# Heavy- and light-chain changes in an antibody Fv against a bacterial acyl carrier protein

The target is an acyl carrier protein from Eubacteriales, a small helical protein of the family that carries growing acyl chains during fatty acid synthesis. The binder is an antibody Fv, a paired heavy-chain and light-chain variable domain.

Target sequence: MDRNEILNKLREIFSDKLKIVSNPEMVNESTNLSTDYNIDSMKVISLIVELEELFGISIDSEDITIETLTEVGKLITFIENGK

Starting design, heavy-chain and light-chain: VH: QVQLVESGGGLVQPGGSLRLSCAASGFTSRASALSWVRQAPGKGLEWVSAIFVLTDPTYYADSVKGRFTISRDNSKNTLYLQMNSLRAEDTAVYYCARSRISRRRAAAFDVWGQGTLVTVSS VL: QSALTQPASVSGSPGQSITISCTGTSSDVRYLDYVSWYQQHPGKAPKLMIYGDSNRPSGVSNRFSGSKSGNTASLTISGLQAGDEADYYCSSALDNPLDVVFGTGTKVEIK

Folding the sequences together gives this model.
Amino acid sequence: MDRNEILNKLREIFSDKLKIVSNPEMVNESTNLSTDYNIDSMKVISLIVELEELFGISIDSEDITIETLTEVGKLITFIENGK
Amino acid sequence: QVQLVESGGGLVQPGGSLRLSCAASGFTSRASALSWVRQAPGKGLEWVSAIFVLTDPTYYADSVKGRFTISRDNSKNTLYLQMNSLRAEDTAVYYCARSRISRRRAAAFDVWGQGTLVTVSS
Amino acid sequence: QSALTQPASVSGSPGQSITISCTGTSSDVRYLDYVSWYQQHPGKAPKLMIYGDSNRPSGVSNRFSGSKSGNTASLTISGLQAGDEADYYCSSALDNPLDVVFGTGTKVEIK
Repeated sequence: MDRNEILNKLREIFSDKLKIVSNPEMVNESTNLSTDYNIDSMKVISLIVELEELFGISIDSEDITIETLTEVGKLITFIENGK
Repeated sequence: QVQLVESGGGLVQPGGSLRLSCAASGFTSRASALSWVRQAPGKGLEWVSAIFVLTDPTYYADSVKGRFTISRDNSKNTLYLQMNSLRAEDTAVYYCARSRISRRRAAAFDVWGQGTLVTVSS
Repeated sequence: QSALTQPASVSGSPGQSITISCTGTSSDVRYLDYVSWYQQHPGKAPKLMIYGDSNRPSGVSNRFSGSKSGNTASLTISGLQAGDEADYYCSSALDNPLDVVFGTGTKVEIK
């Protein structure tokens, strides 16, 4: 899965599942969910759950940071590496 | 790996207060939840409270809401349970336990401390 | 507090298999999300035996297996041994992964 495919799937999560983004096309690799969309702690938990379901990410083998979850470019790199 | 060690248990009178600590070693503040789980003598496990390490939302069982406060100190990798207005029914071994945040591992406590005894008695 | 319902005790003979059930109630836990199982020997902390309904952590014998059907999860212990005599608990998250409920507990006896 290339980076553009990952980005499009993340846009769907942010818009449809988390409902923190009204215009998903504005989301790009420089987007910060914390500063640009003010994601709260409950939505971060929901994001983690959605990432596991959609991408099969295993959090058991790696520590993840708030920066990785909220900085879209870092999140894409994390997903691309299979964690 | 992650190890948890509880402390701060003891004997306290009804209406009193006590603060429990749970020192985590080998732990990083990632997508983990830390919980307090208690077990009254001869009884089953009862979940008490949890905190999500990454962003700090907290949750409480109805039996302790308003009396107990979970918190943690990021700089010391330490979890706390402040217990106020203690009652005889709060007598239990209190365990600190870790789970990871994922759908399959929610409520899956894969690391436990050995527990600390709290006795509430006149 | 809500609890998942377990039988108070289950017994079996050495070498046989037993099954422990864990059922959600109709009030607070209308269906089970992913279920975990714990073994607890007297005076010891619980030990995670099964997570995510059927997964065994590293170091847990394959004699322990988990399954779930509808609103009932099951822990099966095959090849029953004296060391399996302990209390067993299930757990599940409610609506939120931080909001956890335990089962009522089952004492396993070897006869």

No measured binding enters this account; structures and effects alike are computed. Residues are numbered sequentially along each chain.

The target site combines two kinds of surface. Its helices present hydrophobic residues, among them Met42, Val44, Ile45, Ile48, Val49, Ile66 and Leu69, beside the acidic Glu52 and Glu53. The adjoining loops add Ile59 and Ile64, together with the acids Asp60, Glu62 and Asp63. Each design below is compared with the working design, the best predicted so far, and replaces it only if it is predicted to bind better.

## 1. Heavy-chain A31G, T55S, P57R and R105I

This design changes all three heavy-chain loops: A31G in CDR-H1, T55S and P57R in CDR-H2, and R105I in CDR-H3. Introduced into the working design, the four changes produce a predicted loss in binding to the target. Neither the old nor the new residues have a confidently modelled position, so no contact explains the result, and the loss cannot be assigned to any one change. The starting design remains the working design.

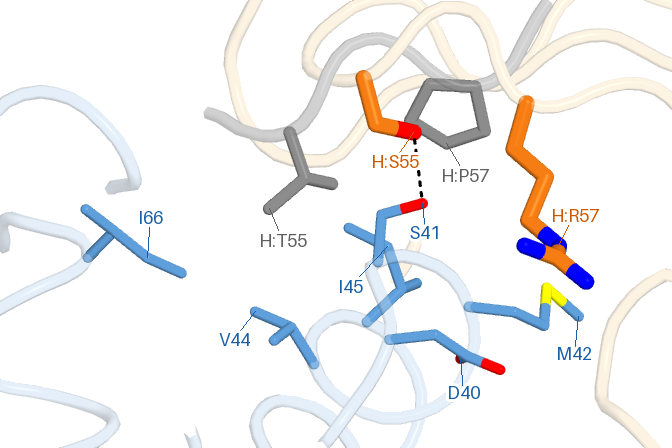
Heavy-chain T55S and P57R near target Ser41, Met42, Val44 and Ile45, with old side chains in gray, new ones in orange and target residues in blue. Only one of the repeated predictions is pictured each time, with dashes for its possible hydrogen bonds; the description keeps to bonds found in a majority of the models.

## 2. Heavy-chain R103K

The single change R103K lies in CDR-H3. With it installed, the design is predicted to prove an equivalent binder. Arg103 has no reliable modelled position beforehand. Lys103 rests against target Val49 and Glu53, forms a salt bridge with Glu53, and hydrogen-bonds to Glu52 through its own backbone. Because both side chains are positively charged, either can plausibly suit this acidic edge. The working design keeps Arg103.

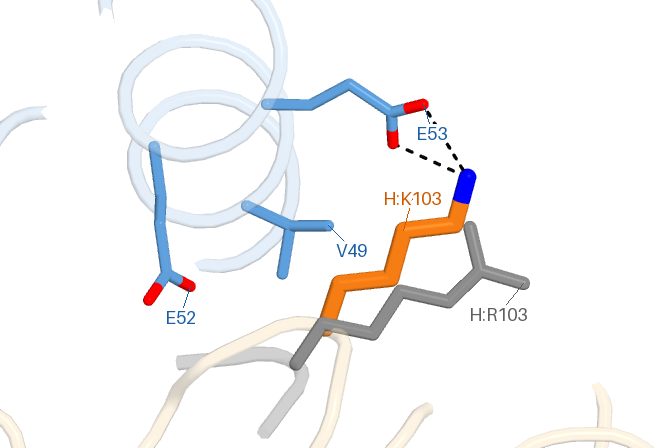
Heavy-chain R103K beside target Val49, Glu52 and Glu53.

## 3. Light-chain P97Y

The change P97Y is in CDR-L3. Binding after P97Y is predicted to be better than that of the working design. No dependable contact is modelled for Pro97, whereas Tyr97 lies against target Ile45 and Val49. The likely reason is that the aromatic ring offers these hydrophobic residues a larger surface than proline does. P97Y is carried forward, and the design containing it becomes the working design.

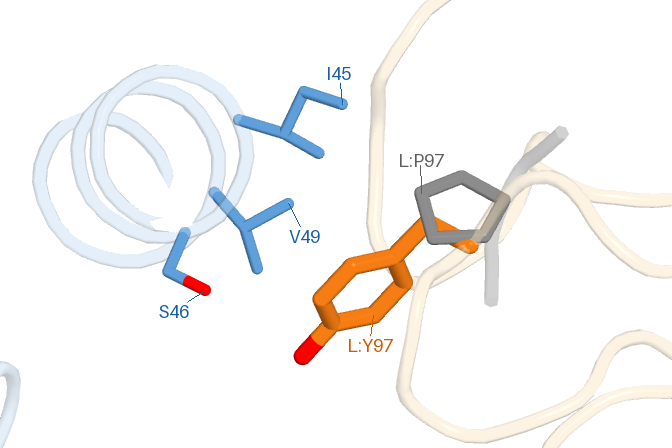
Light-chain P97Y beside target Ile45, Ser46 and Val49.

## 4. Heavy-chain A31K

The change A31K places a long, charged side chain in CDR-H1. Carrying it, the design is probably a weaker binder than the working design, by prediction. Ala31 sits against target Ile59 and Asp60. Lys31 reaches Ile48, Glu52 and Asp60 and gains a salt bridge with Glu52, while heavy-chain Ser29 gains a hydrogen bond to Asp60. In exchange, heavy-chain Arg100 loses its contact with Asp60, and Ile101 loses Ile48. The larger side chain may disturb these neighbours by more than its new salt bridge returns. Ala31 stays.

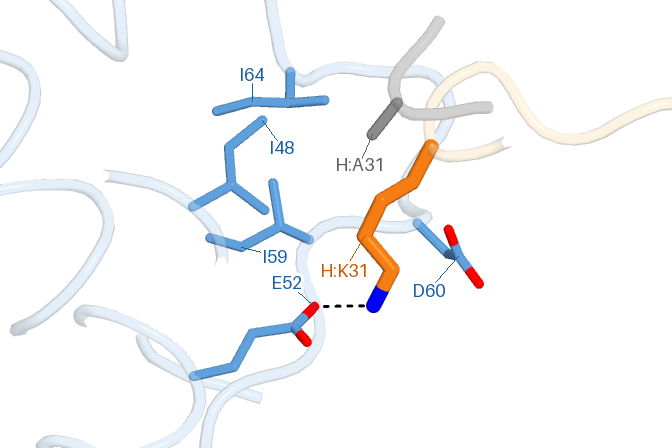
Heavy-chain A31K beside target Ile48, Glu52, Ile59, Asp60 and Ile64.

## 5. Heavy-chain F52M

The change F52M is in CDR-H2. It is expected to lower affinity for the target by a large margin. Phe52 packs against target Ile45 and Ile48; for Met52 the model gives no trustworthy placement. Since methionine is also hydrophobic, the loss probably reflects the missing aromatic ring rather than a change in polarity. The working design retains Phe52.

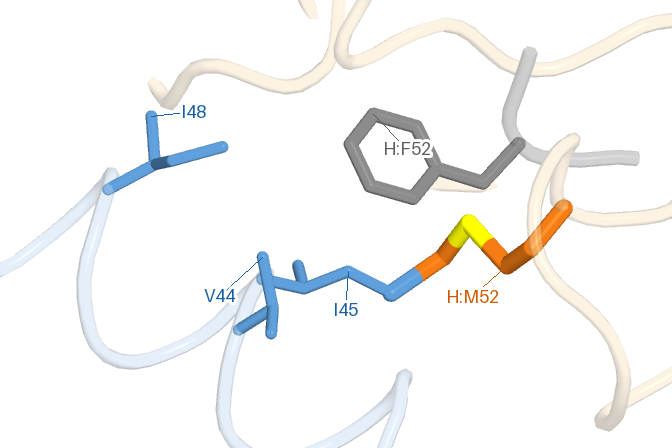
Heavy-chain F52M beside target Val44, Ile45 and Ile48.

## 6. Heavy-chain T28I and S102G

This design joins T28I in CDR-H1 to S102G in CDR-H3. Effect on predicted affinity: essentially none expected. Residue 28 makes no lasting contact with the target as either threonine or isoleucine. Ser102 hydrogen-bonds to target Glu52, whereas Gly102, which has no side chain to do so, only grazes Glu52 and Asp60. That hydrogen bond may therefore contribute little, although a small effect of T28I could mask its loss. Neither change is carried forward.

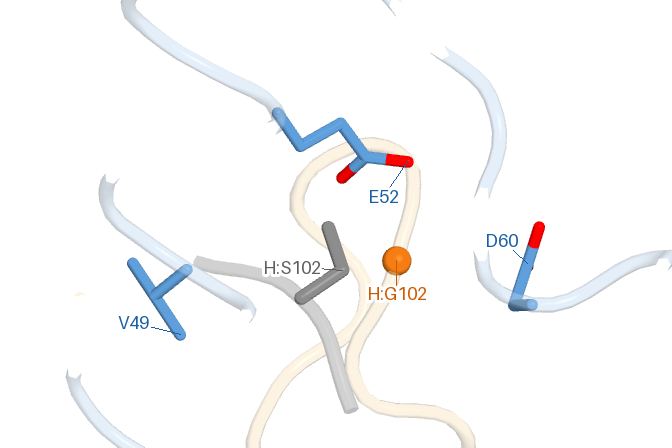
Heavy-chain S102G beside target Val49, Glu52 and Asp60.

## 7. Heavy-chain L54Q

The change L54Q replaces a hydrophobic CDR-H2 side chain with a polar one. Introduced into the working design, it produces a predicted loss in binding to the target. Leu54 lies against target Thr65, close to a hydrophobic part of the site, while Gln54 has no confidently modelled position. A plausible reason is that the polar side chain is poorly matched to these surroundings. Leu54 is kept.

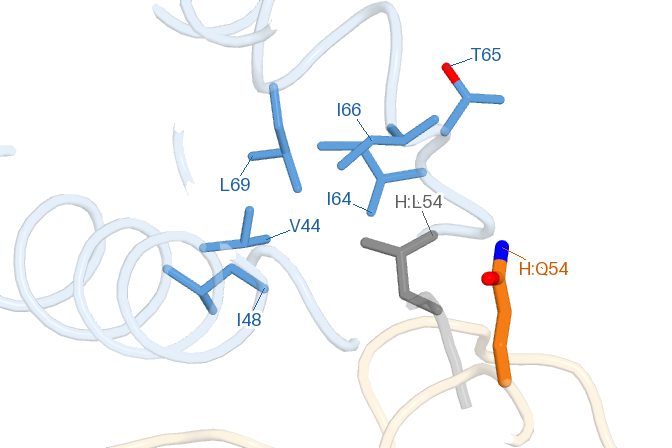
Heavy-chain L54Q, with the variant laid onto the earlier design's pose, near target Val44, Ile48, Ile64, Thr65, Ile66 and Leu69.

## 8. Heavy-chain Y59V and I101V

This design trims two side chains, Y59V in CDR-H2 and I101V in CDR-H3. With both installed, it is predicted to prove a far superior binder. The direct contacts do not show why: Tyr59 gives up its packing on target Met42, and Ile101 its packing on Ile48, with valine making only slight contacts at each position. The gain appears at heavy-chain Thr55, which now packs on target Ser41 and Val44 and hydrogen-bonds to the backbone of Ser41. Smaller neighbours may let CDR-H2 settle better, but the two contributions cannot be separated. Both changes enter the working design.

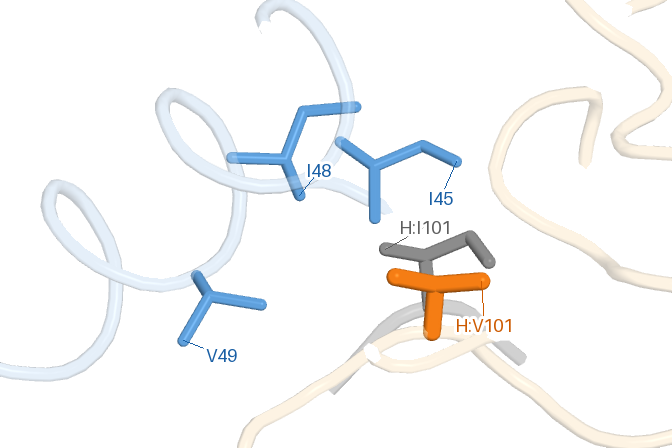
Heavy-chain I101V beside target Ile45, Ile48 and Val49.

## 9. Heavy-chain R105Y

The change R105Y removes a positive charge from CDR-H3. Binding after R105Y is predicted to be worse than that of the working design. Arg105 forms a salt bridge with target Asp60; Tyr105 has no stable contact with the target. Heavy-chain Val101 gains packing on Ile45, which evidently does not compensate in the prediction. The lost charge pairing is the likeliest reason. Arg105 remains.

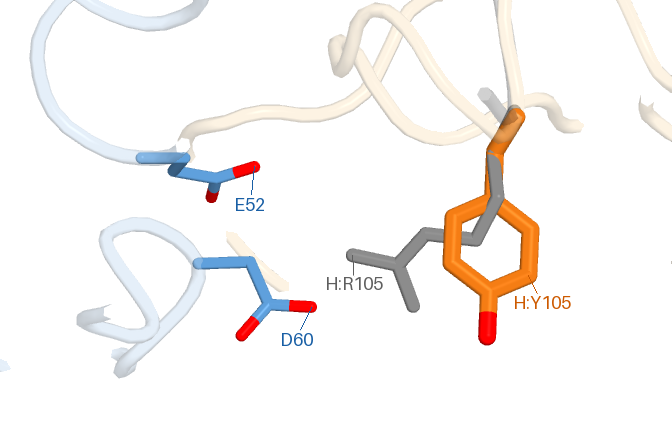
Heavy-chain R105Y beside target Glu52 and Asp60.

## 10. Heavy-chain L54N, T55L, R100I and R104P

Two changes fall in CDR-H2, L54N and T55L, and two in CDR-H3, R100I and R104P. Carrying all four, the design is probably a much weaker binder than the working design, by prediction. Beforehand, Leu54 lightly touches target Val44, Ile48, Ile66 and Leu69. Thr55 packs on Ser41 and Val44 and hydrogen-bonds to the backbone of Ser41. Arg100 packs on Asp60 and forms a salt bridge with it, while Arg104 has no steady contact. None of the replacements is placed with confidence. Loss of polarity at 55 and of charge at 100 may both contribute, but the changes are not separable. The working design stands.

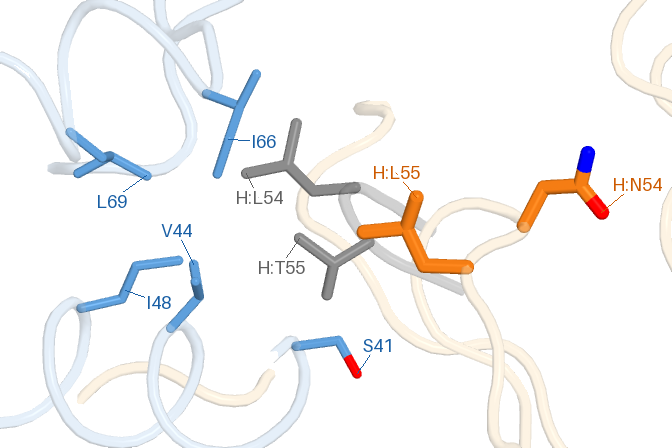
Heavy-chain L54N and T55L, with the variant laid onto the earlier design's pose, near target Ser41, Val44, Ile48, Ile66 and Leu69.

## 11. Heavy-chain T28I, A31V, P57V and V101I

This design combines T28I and A31V in CDR-H1, P57V in CDR-H2 and V101I in CDR-H3. Together they are expected to raise affinity for the target. Val31 keeps the contact with target Ile59 and adds Asp60, and Ile101 packs on Ile45, where Val101 makes only slight contacts. Val57 keeps Ser41 but gives up Met42, and Ile28 loses a faint contact with Glu62. Nearby, heavy-chain Arg30 gains Ile64, Leu54 gains Ile66, and Arg100 gains a salt bridge with Glu52. Heavy-chain Ser29 loses Asp60, and Thr55 its hydrogen bond to the Ser41 backbone. Added hydrophobic bulk at 31 and 101 may help, though no single change can be credited. All four are carried forward.

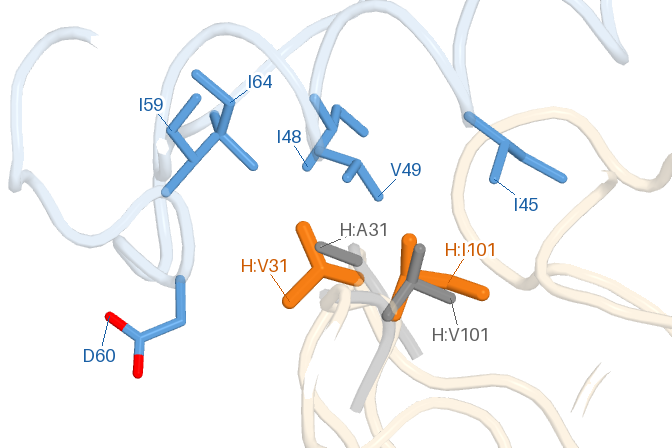
Heavy-chain A31V and V101I beside target Ile45, Ile48, Val49, Ile59, Asp60 and Ile64.

## 12. Heavy-chain R30W, F52L, R100T and R104Q

The changes are R30W in CDR-H1, F52L in CDR-H2, and R100T and R104Q in CDR-H3. Effect on predicted affinity: strongly detrimental. Trp30 packs on target Ile64 and Thr65 but lacks Arg30's hydrogen bond to the Ile64 backbone. Leu52 keeps Ile45 and loses Ile48. Thr100 packs on Asp60, without Arg100's salt bridge to Glu52 or hydrogen bond to Ser58. Gln104 loses the salt bridge with Glu53, though heavy-chain Arg103 gains one there. Heavy-chain Thr55 and Ile101 also lose packing. Removing three positive charges from a binder facing an acidic site probably matters, but the share of each change is unknown. None is kept.

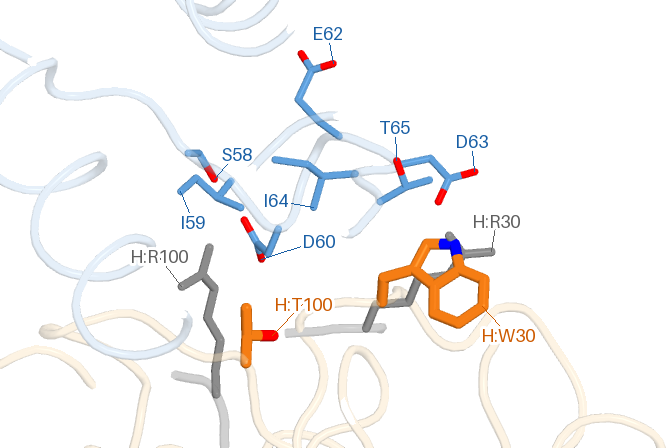
Heavy-chain R30W and R100T beside target Ser58, Ile59, Asp60, Glu62, Asp63, Ile64 and Thr65.

## 13. Heavy-chain T55V

The change T55V in CDR-H2 swaps a polar side chain for a nonpolar one of similar size. Introduced into the working design, it produces a predicted loss in binding to the target. Thr55 packs on target Ser41, Val44 and Ile66; Val55 keeps only Ser41. Heavy-chain Arg30 loses Ile64, Leu54 loses Ile66, and Arg100 loses its hydrogen bond to Ser58, while Ile101 gains Ile48. Threonine's polarity may matter here, but the contacts do not show how. Thr55 stays.

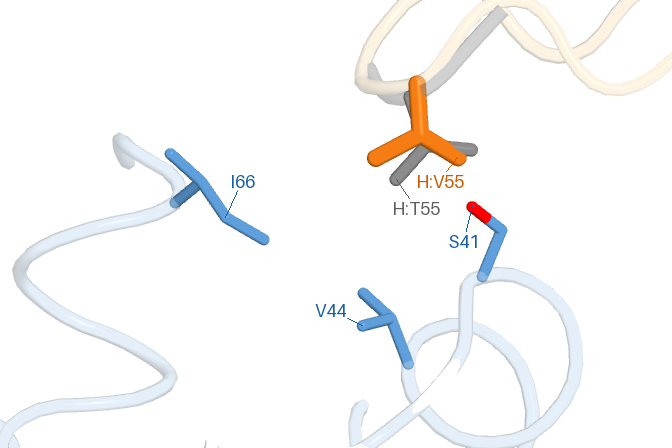
Heavy-chain T55V beside target Ser41, Val44 and Ile66.

## 14. Heavy-chain R30Q and I101L; light-chain Y97D and L98Y

This design carries heavy-chain R30Q in CDR-H1 and I101L in CDR-H3, with light-chain Y97D and L98Y in CDR-L3. With all four installed, it is predicted to prove a far inferior binder. Gln30 retains only faint contacts around target Ile64, and Asp97 loses Tyr97's packing on Ile45 and Val49. By contrast, Leu101 adds Ile48, and light-chain Tyr98 adds Val49. Heavy-chain Arg100 also loses its salt bridge with Glu52. A negative charge at light-chain 97 is a plausible contributor, being ill suited to a hydrophobic patch on an acidic target. The working design is unchanged.

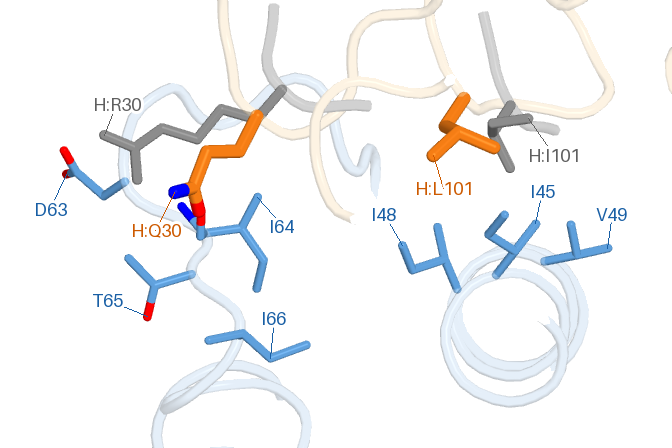
Heavy-chain R30Q and I101L beside target Ile45, Ile48, Val49, Asp63, Ile64, Thr65 and Ile66.

## 15. Heavy-chain F27H, R30L, V31I and R100H

Three changes lie in CDR-H1, F27H, R30L and V31I, and one in CDR-H3, R100H. Binding after these changes is predicted to be worse than that of the working design. His27 keeps Phe27's packing on target Glu62 and adds a hydrogen bond to Asp63. Leu30 moves from Ile64 to Asp63 and loses the hydrogen bond to the Ile64 backbone. Ile31 keeps Ile59 but not Asp60, and His100 loses both the Glu52 salt bridge and the Ser58 hydrogen bond. The loss of arginine's polar contacts at 30 and 100 is a reasonable, though unisolated, explanation. No change is adopted.

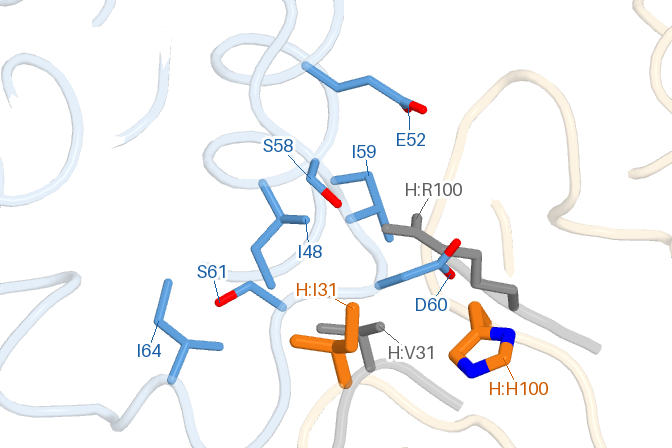
Heavy-chain V31I and R100H beside target Ile48, Glu52, Ser58, Ile59, Asp60, Ser61 and Ile64.

## 16. Heavy-chain F27L, I101N and R104G; light-chain N96P

This design combines heavy-chain F27L in CDR-H1, I101N and R104G in CDR-H3, and light-chain N96P in CDR-L3. Carrying them, it is probably a much weaker binder than the working design, by prediction. Leu27 still packs on target Glu62, and light-chain Pro96 still packs on Met42. Asn101, however, only skims the surface where Ile101 packs on Ile45, and Gly104 loses the salt bridge with Glu53. Heavy-chain Arg100 also loses its polar contacts with Glu52 and Ser58. A polar residue at 101 and a missing charge at 104 probably both cost binding, though neither is tested alone. The working design persists.

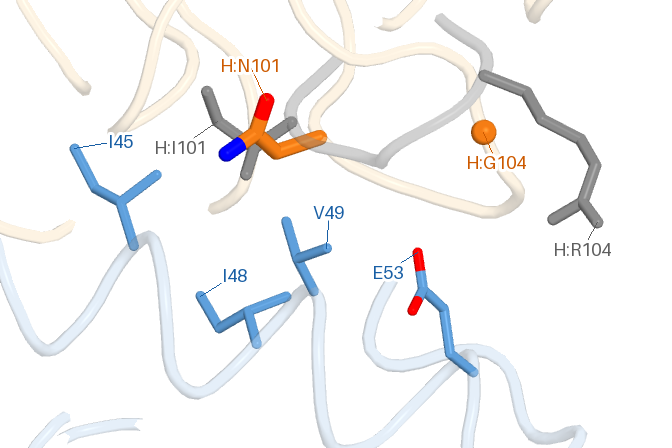
Heavy-chain I101N and R104G beside target Ile45, Ile48, Val49 and Glu53.

## 17. Heavy-chain V31L and T55S

The changes are V31L in CDR-H1 and T55S in CDR-H2. Together they are expected to lower affinity for the target. The modelled pose shifts: Leu31 leaves target Ile59 and Asp60 for Ile48, Ser61, Ile64, Ile66 and Leu69. Ser55 hydrogen-bonds to Ser41 but loses Thr55's packing on Ser41, Val44 and Ile66. Heavy-chain Arg30 exchanges its Ile64 contacts for a salt bridge with Glu67, and Phe52 loses Ile48. The bulkier Leu31 may favour the shifted pose, but T55S cannot be excluded as a cause. Neither change is carried forward.

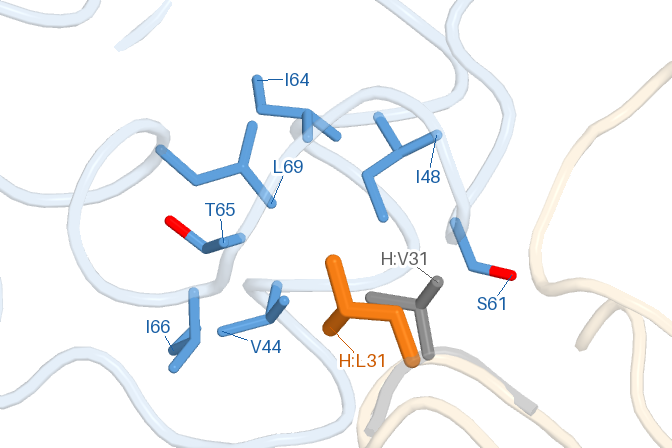
Heavy-chain V31L, with the old binder laid onto the new pose, near target Val44, Ile48, Ser61, Ile64, Thr65, Ile66 and Leu69.

## The overall best design

The best-predicted design is the one assembled in design 11. It differs from the start by light-chain P97Y and heavy-chain T28I, A31V, P57V and Y59V; heavy-chain residue 101 is isoleucine again. It is predicted to bind far better than the starting design, with a confidently modelled interface.

Final design, heavy-chain and light-chain: VH: QVQLVESGGGLVQPGGSLRLSCAASGFISRVSALSWVRQAPGKGLEWVSAIFVLTDVTVYADSVKGRFTISRDNSKNTLYLQMNSLRAEDTAVYYCARSRISRRRAAAFDVWGQGTLVTVSS VL: QSALTQPASVSGSPGQSITISCTGTSSDVRYLDYVSWYQQHPGKAPKLMIYGDSNRPSGVSNRFSGSKSGNTASLTISGLQAGDEADYYCSSALDNYLDVVFGTGTKVEIK

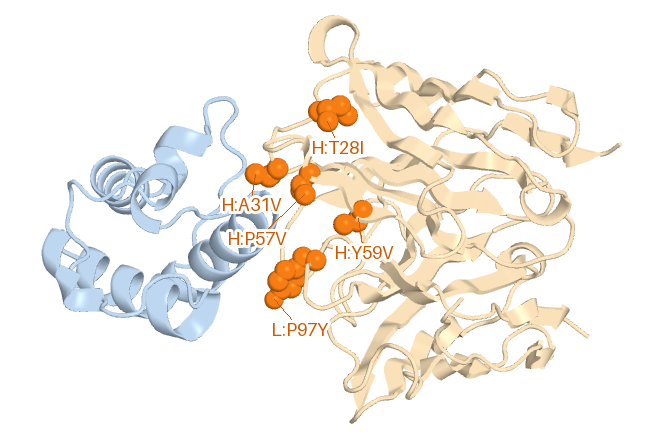
The whole final complex, with the target in pale blue, the binder in pale orange and the side chains that differ from the start as orange spheres.

## What this target wants from a binder

The predictions favor hydrophobic side chains over the helical patch, ringed by positive charge facing the acids. The clearest lessons come from single changes. Light-chain 97 favors tyrosine over proline, against target Ile45 and Val49. Heavy-chain 52 favors phenylalanine over methionine, and 54 favors leucine over glutamine. Heavy-chain 55 favors threonine over valine; leucine and serine also appear only in weaker designs, but alongside other changes. At heavy-chain 105, arginine is preferred to tyrosine, although its salt bridge with Asp60 is seen in an earlier model and is not among the final contacts.

Other lessons are less certain. Heavy-chain 31 seems to suit a modest hydrophobic residue: lysine alone is unfavorable, valine belongs to an improved combination, and glycine, isoleucine and leucine occur in weaker ones. Isoleucine at heavy-chain 101 packs on Ile45, yet valine also appears in an improved design, so only the polar asparagine looks clearly doubtful. Arginines at heavy-chain 30, 100 and 104 make polar or charged contacts in the final model, and every design that replaces them is predicted to be weaker, always with several changes at once. At 103, lysine appears as acceptable as arginine.

What the predictions advise against is polar substitution at the hydrophobic positions, negative charge facing this acidic site, and loss of the arginines. They also caution that an added contact, even a salt bridge, need not improve predicted binding if it disturbs its neighbours.